How can a small helical protein cover a patch of leucines and aromatic rings while also satisfying the charged and polar groups around it? Burying nonpolar surface is generally favorable, but polar groups that lose their water need new partners. That is the problem posed by this site on a nuclear transport factor 2 family protein from Microbacterium.

Target sequence: MDEISRAANSAIEQLELELIVRDFITVLNEGSTRELHAFLADDIRYQPSAERTICGRSAVVSMIEDIKHTFEEWRTSMVSVAVTGDVVLAEQSLVLRLPGCRPHLVMGFASFRLESSRIAAWHQIHA

Starting minibinder, 63 residues in three helices: SEEEEKIKIVRETIDELYKYRKEYGDDDSEESKKRFYKVLKLIIKLFEKEGFSEEEIIYGLIQ

Computed backbone of the complex, before any changes:
């Protein structure tokens, strides 16, 4: 296998990781919480902030379910995405609206580490 | 800052609610989930009544 073929394979693999995360965000925004299970590793570690960690697929899906019931609108747009190794890095714009309130725009940054085409670590900050 | 303190108060209040849910709630039933969401919505309204801004409440909820 020559150097060009190895570079092409690496680029394809990185694109696949980006597409997995973009699909996850689409399901997060528009799909049922049940559909989220296929995207997450069994032992996922999710940090919604620097000070909180939620471990395990069921716990993460349950938390997302709670958020979706709390907010009238909770949507994430992927503004810029980069891939390094098995990590997808994203600049995000979030629209958040509580019942009876106007929508608020929040800038976010996230990292997603993939293992076996599933998200194994998800770190989030909000600016 | 006062804004940062209010965000922290919201986060801490929600954390205490989740501790209560874990210790005494039936997390599997739809009725228990509905009761939890009603309490959570009431707490959010109380923060609004106490003069917390929408941003302070939102940031406390998502952090």
């Amino acid at each position: 296998m020559d150097e060009i073929s190895r570079a092409a394979n690496s680029a394809i693999e990185q694109l696949e990781l980006e597409l997995i995360v973009r699909d996850f965000i689409t399901v997060l925004n528009e799909g049922s919480t049940r559909e989220l299970h296929a995207f997450l590793a069994d032992d996922i570690r999710y940090q919604p902030s620097a000070e909180r960690t939620i471990c395990g697929r069921s716990a993460v899906v349950s938390m997302i379910e709670d958020i979706k019931h709390t907010f009238e609108e909770w949507r994430t747009s992927m503004v810029s995405v980069a891939v390094t190794g098995d990590v997808v890095l994203a600049e995000q714009s979030l629209v958040l609206r509580l019942p009876g309130c106007r929508p608020h725009l929040v800038m976010g940054f996230a990292s997603f580490r993939l293992e076996s085409s599933r998200i194994a670590a998800w770190h989030q900050i909000h600016a | 800052s006062e804004e940062e303190e209010k965000i922290k108060i919201v986060r801490e209040t929600i954390d205490e609610l989740y501790k209560y849910r874990k210790e005494y709630g039936d997390d599997d039933s739809e009725e228990s989930k509905k009761r939890f969401y009603k309490v959570l919505k009431l707490i959010i309204k109380l923060f609004e009544k106490e003069g917390f801004s929408e941003e302070e409440i939102i940031y406390g909820l998502i952090q």

All structures and effects on binding described here are inferred by computation, not observed in experiments. Each candidate makes one change to the working design, the best so far, and is compared with it.

Q: What does L40M, in the binder's second helix, do?

A: Predicted affinity rises, and this candidate becomes the working design. Both Leu40 and Met40 rest against the target's Thr70. With the partner unchanged, the gain may come from a better fit of the flexible, unbranched methionine.

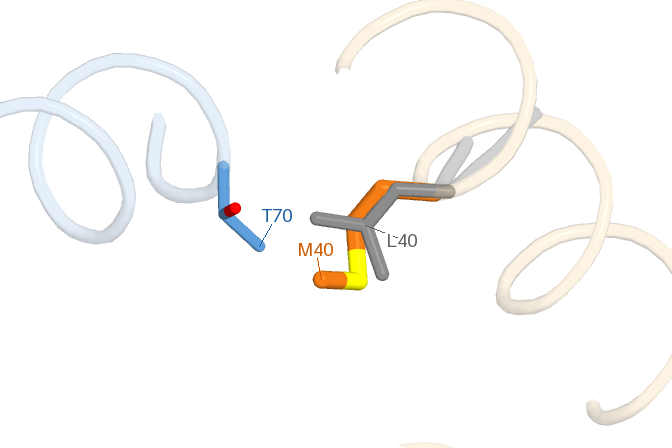
L40M beside target Thr70, with the old side chain in gray, the new in orange and the target in blue. Only one of the repeated predictions is pictured each time, with dashes for its possible hydrogen bonds; only those that persist from model to model count as bonds in the text.

Q: How does Y18W, in the first helix, fare?

A: It is predicted to bind far more weakly. Tyr18 lies against the target's Asp66 and hydrogen-bonds to it, whereas tryptophan meets target Met63 and Ile67 instead. Binder Gln63 also loses its backbone hydrogen bond to target Arg52. New contacts, including a salt bridge from binder Asp15 to that arginine, apparently cannot compensate.

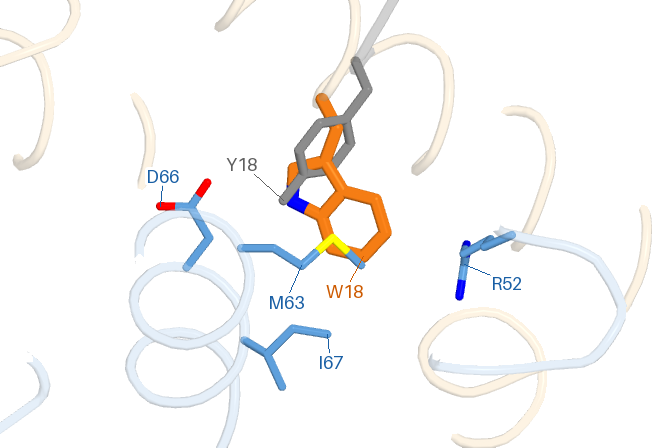
Y18W with target Arg52, Met63, Asp66 and Ile67.

Q: What follows from E3R, a charge reversal near the start of the binder?

A: The candidate comes out behind in the prediction. Neither residue touches the target consistently, so contacts do not explain this. One possibility is that glutamate better suits the partial positive charge at a helix's amino end.

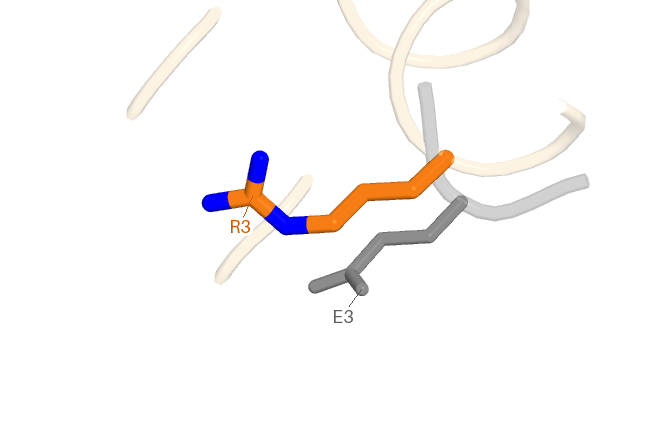
E3R, with no target residue near enough to show.

Q: What happens with R11Y in the first helix?

A: Predicted affinity falls sharply. Binder Arg11 leans on the target's Arg52, although both are positive. Tyrosine keeps that contact without the charge, but binder Met40 parts from target Thr70, which suggests a disturbance reaching across the interface.

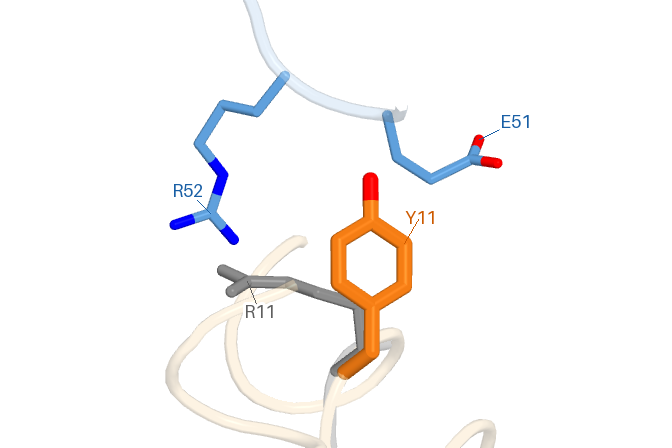
R11Y with target Glu51 and Arg52.

Q: And R11H, at the same position?

A: This is expected to be a weaker binder. The shorter histidine gives up the contact with target Arg52 and hydrogen-bonds to target Glu51. A new hydrogen bond need not be worth the packing it replaces.

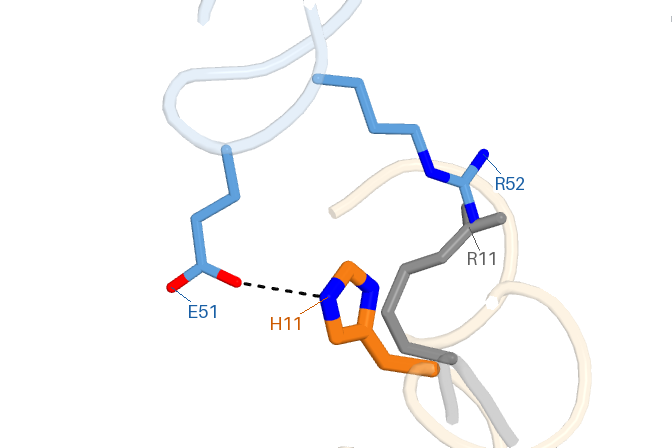
R11H with target Glu51 and Arg52.

Q: What is the effect of I62L in the third helix?

A: Predicted affinity is about the same, and Ile62 stays. Isoleucine nestles against the target's Phe71, Leu96 and His126, while leucine trades Phe71 for target Trp74. This largely nonpolar patch seems to accept either isomer.

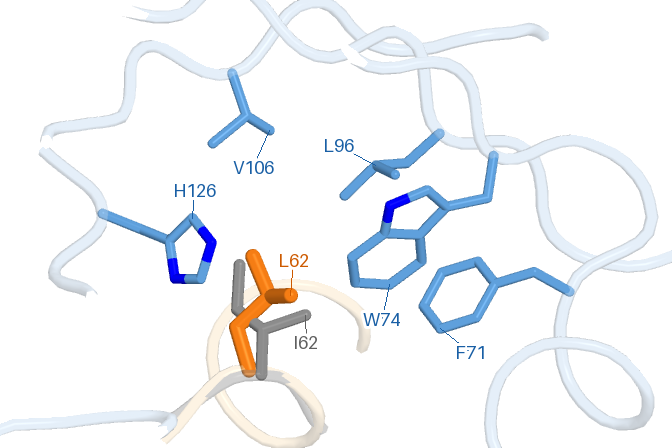
I62L among target Phe71, Trp74, Leu96, Val106 and His126.

Q: How does E48R, late in the second helix, compare?

A: It comes out level in the prediction and is not kept. Glu48 only grazes the target's Cys101. Arginine makes fuller contact there, while binder Tyr18 loses its packing against target Asp66, so the effects may cancel.

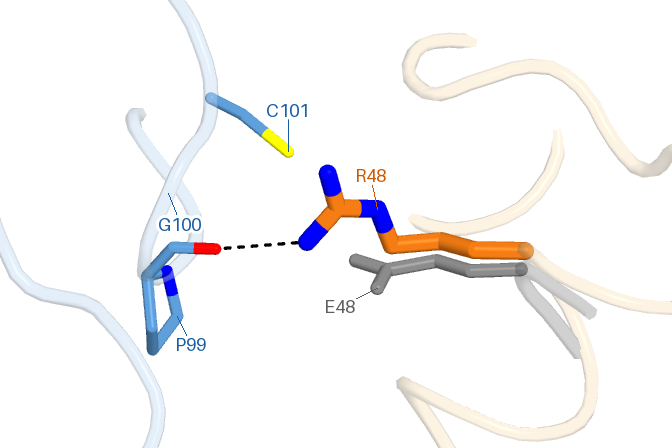
E48R near target Pro99, Gly100 and Cys101.

Q: What does L61Q do in the third helix?

A: Predicted affinity decreases greatly. Leu61 sits against the target's Phe71, but the glutamine candidate cannot be placed reliably on the target, so its contacts are unknown. A polar amide is plausibly a poor substitute for hydrocarbon beside that ring.

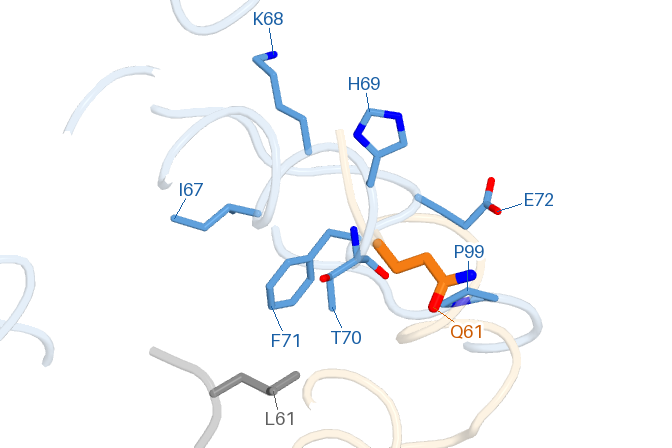
L61Q laid onto the earlier design's pose, with target residues including Thr70, Phe71 and Pro99.

Q: Where does Y37H, in the second helix, land?

A: The prediction is essentially unchanged, and Tyr37 remains. Like tyrosine, histidine hydrogen-bonds to the target's Asp66 and lies against it and target His69. Binder Phe36 and Ile62 add contacts with target Asp66 and Trp74, respectively. A smaller ring that can still hydrogen-bond appears sufficient.

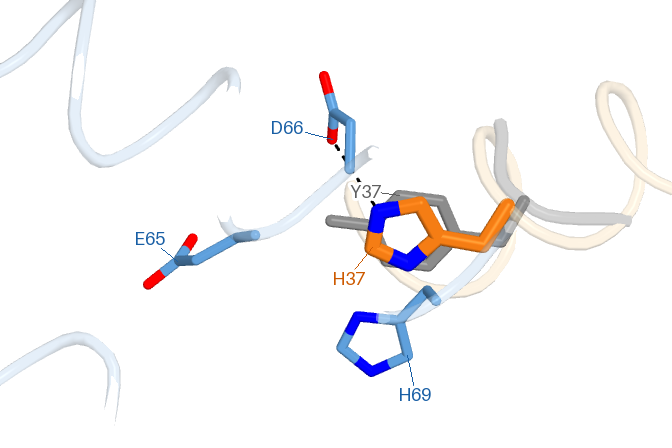
Y37H with target Glu65, Asp66 and His69.

Q: What comes of I62Y in the third helix?

A: The candidate is expected to be a much weaker binder. Where Ile62 fits against target Phe71, Leu96 and His126, tyrosine yields no dependable model of the complex. Since leucine is tolerated, the likely trouble is the ring's bulk, its hydroxyl, or both.

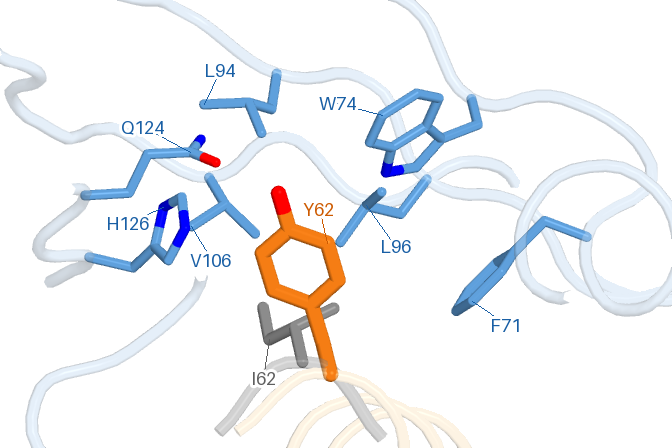
I62Y with target residues including Phe71, Trp74, Leu96 and His126.

Q: How does I44F, in the second helix, turn out?

A: It is predicted to bind more weakly. Ile44 touches the target's Leu98, whereas phenylalanine turns to target Thr70, which binder Met40 no longer reaches. The ring may crowd out the methionine, a cost not repaid by new contacts from binder Leu61 and Ile62.

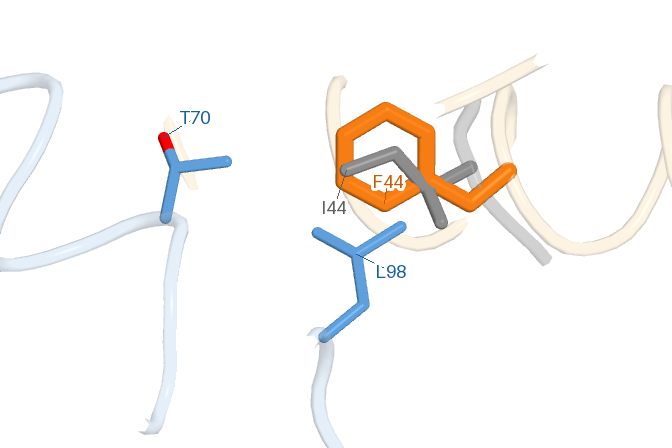
I44F with target Thr70 and Leu98.

Q: What about F36K, earlier in that helix?

A: It comes out far behind in the prediction. Both side chains merely brush the target's Asp66, yet with lysine, binder Tyr18 and Tyr37 lose their hydrogen bonds to that aspartate, and Tyr37 bonds to target Glu72 instead. Phe36 may hold the tyrosines in position, a job for which a flexible, charged chain is poorly suited.

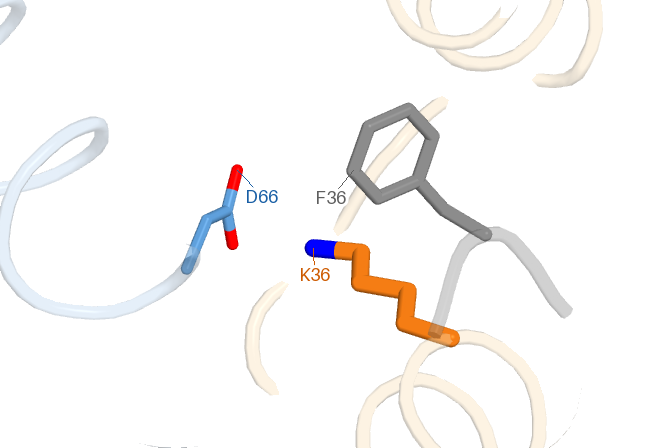
F36K beside target Asp66.

Q: What does reversing a first-helix charge with R11E do?

A: Predicted affinity decreases. Glutamate could in principle pair with the target's Arg52, but it loses arginine's contact there and finds no lasting partner. Binder Tyr18 also stops packing against target Asp66, although binder Leu61 and Ile62 gain contacts. Tyrosine, histidine and glutamate all trail arginine, so its long, flexible chain may matter more than the repulsion.

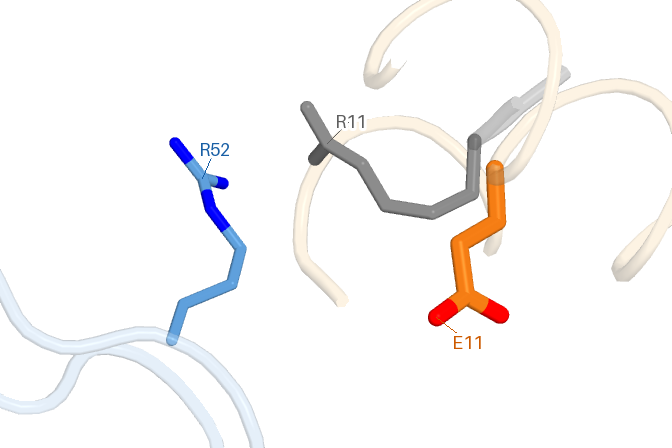
R11E beside target Arg52.

Q: How does E48L, in the second helix, fare?

A: It is predicted to bind more tightly, and Leu48 joins Met40 in the working design. Leucine, like glutamate, only skims the target's Cys101, so contacts offer no explanation. Leucine may stabilize the helix or be easier to shield from water at the interface edge than either glutamate or arginine.

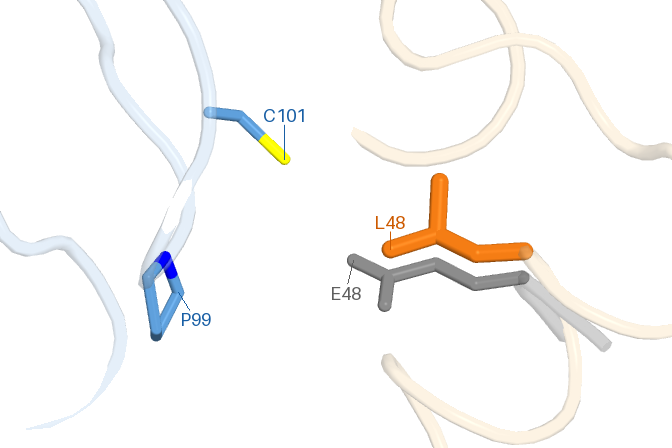
E48L near target Pro99 and Cys101.

Q: What happens when Y18F removes a hydroxyl from the first helix?

A: Predicted affinity falls steeply. Phenylalanine touches the target's Asp66 but cannot donate tyrosine's hydrogen bond, and added contacts from binder Lys41 and Ile62 do not restore the balance. Tryptophan loses the same bond, so both results point to the hydroxyl as the important feature.

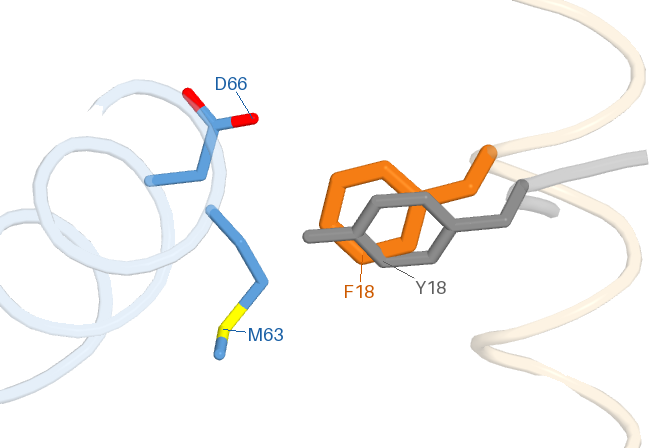
Y18F with target Met63 and Asp66.

Q: What is the result of I14V, also in the first helix?

A: Predicted binding holds steady, and Ile14 is retained. Neither residue has a persistent target partner, and the binder seems to tolerate a side chain one carbon smaller.

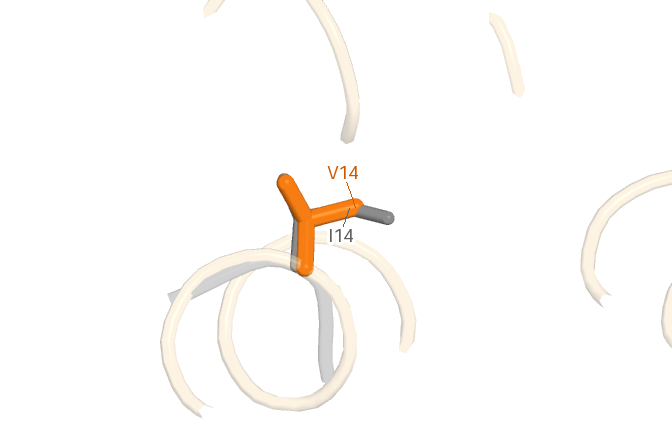
I14V, with no target residue in drawing range.

Q: How does E50K, at the end of the second helix, compare?

A: The prediction shows no real difference, so Glu50 stays. Neither glutamate nor lysine engages the target steadily, which is probably why the sign of this charge matters little.

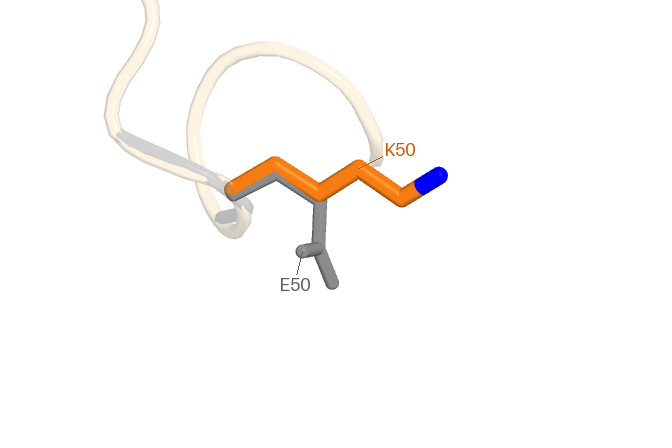
E50K, with no target residue close enough to draw.

Q: And V39A, midway along that helix?

A: It roughly ties with the working design in the prediction and is set aside. Valine makes no regular contact with the target, nor does alanine, so the trimming removes nothing obvious from the interface.

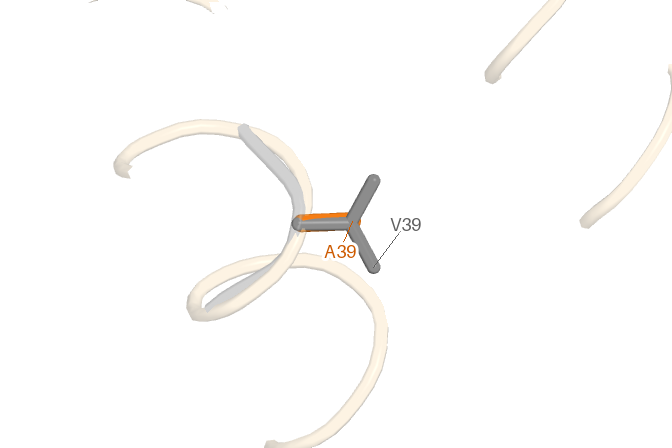
V39A, with no target residue near enough to appear.

Q: What happens when Y59F removes a hydroxyl from the third helix?

A: Predicted affinity hardly moves, and Tyr59 stays. Phenylalanine loses the hydrogen bond to the backbone of target Ala127, but still lies against that residue and target Val106, and adds target His126. In contrast to binder position 18, the ring seems to do most of the work here.

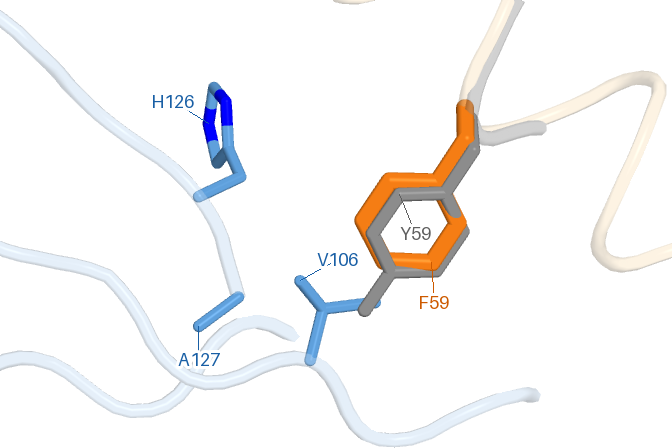
Y59F with target Val106, His126 and Ala127.

The best design overall carries L40M and E48L. It is predicted to bind far more tightly than the starting design, and its interface is modelled with confidence.

Final sequence: SEEEEKIKIVRETIDELYKYRKEYGDDDSEESKKRFYKVMKLIIKLFLKEGFSEEEIIYGLIQ

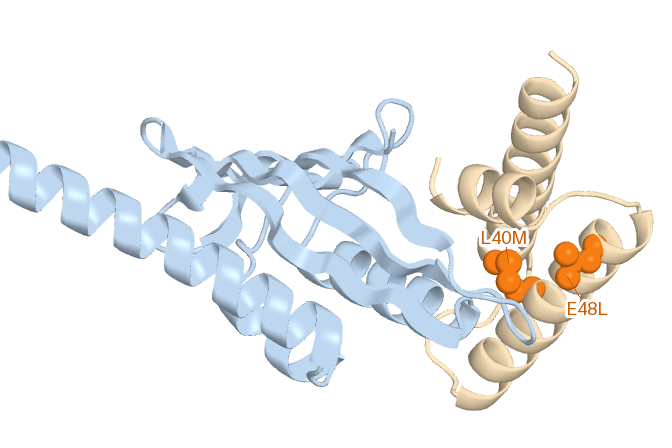
The final complex, with the target in pale blue, the binder in pale orange and the side chains changed by L40M and E48L as orange spheres.

The predictions favor a binder whose third helix lays Ile57, Ile58, Leu61 and Ile62 over the target's Phe71, Leu96 and Leu98, helped by binder Ile44. Of those tested, binder positions 44, 61 and 62 do best with medium-sized aliphatic side chains. Binder position 59 accepts a ring with or without its hydroxyl, while methionine is preferred at 40, against target Thr70, and leucine at 48.

On the polar side, the predictions favor hydrogen-bond donors around the target's Asp66: tyrosine at binder position 18 and tyrosine or histidine at 37, with Phe36 kept nearby. Binder Arg21 and Lys33 form modelled salt bridges to target Asp66 and Glu65, respectively, though neither is tested. The binder changes to avoid are removing the Tyr18 hydroxyl, putting polar or charged groups at 61 or 36, placing aromatic rings at 44 or 62, reversing the charge of Glu3, and replacing Arg11 merely because it faces another arginine.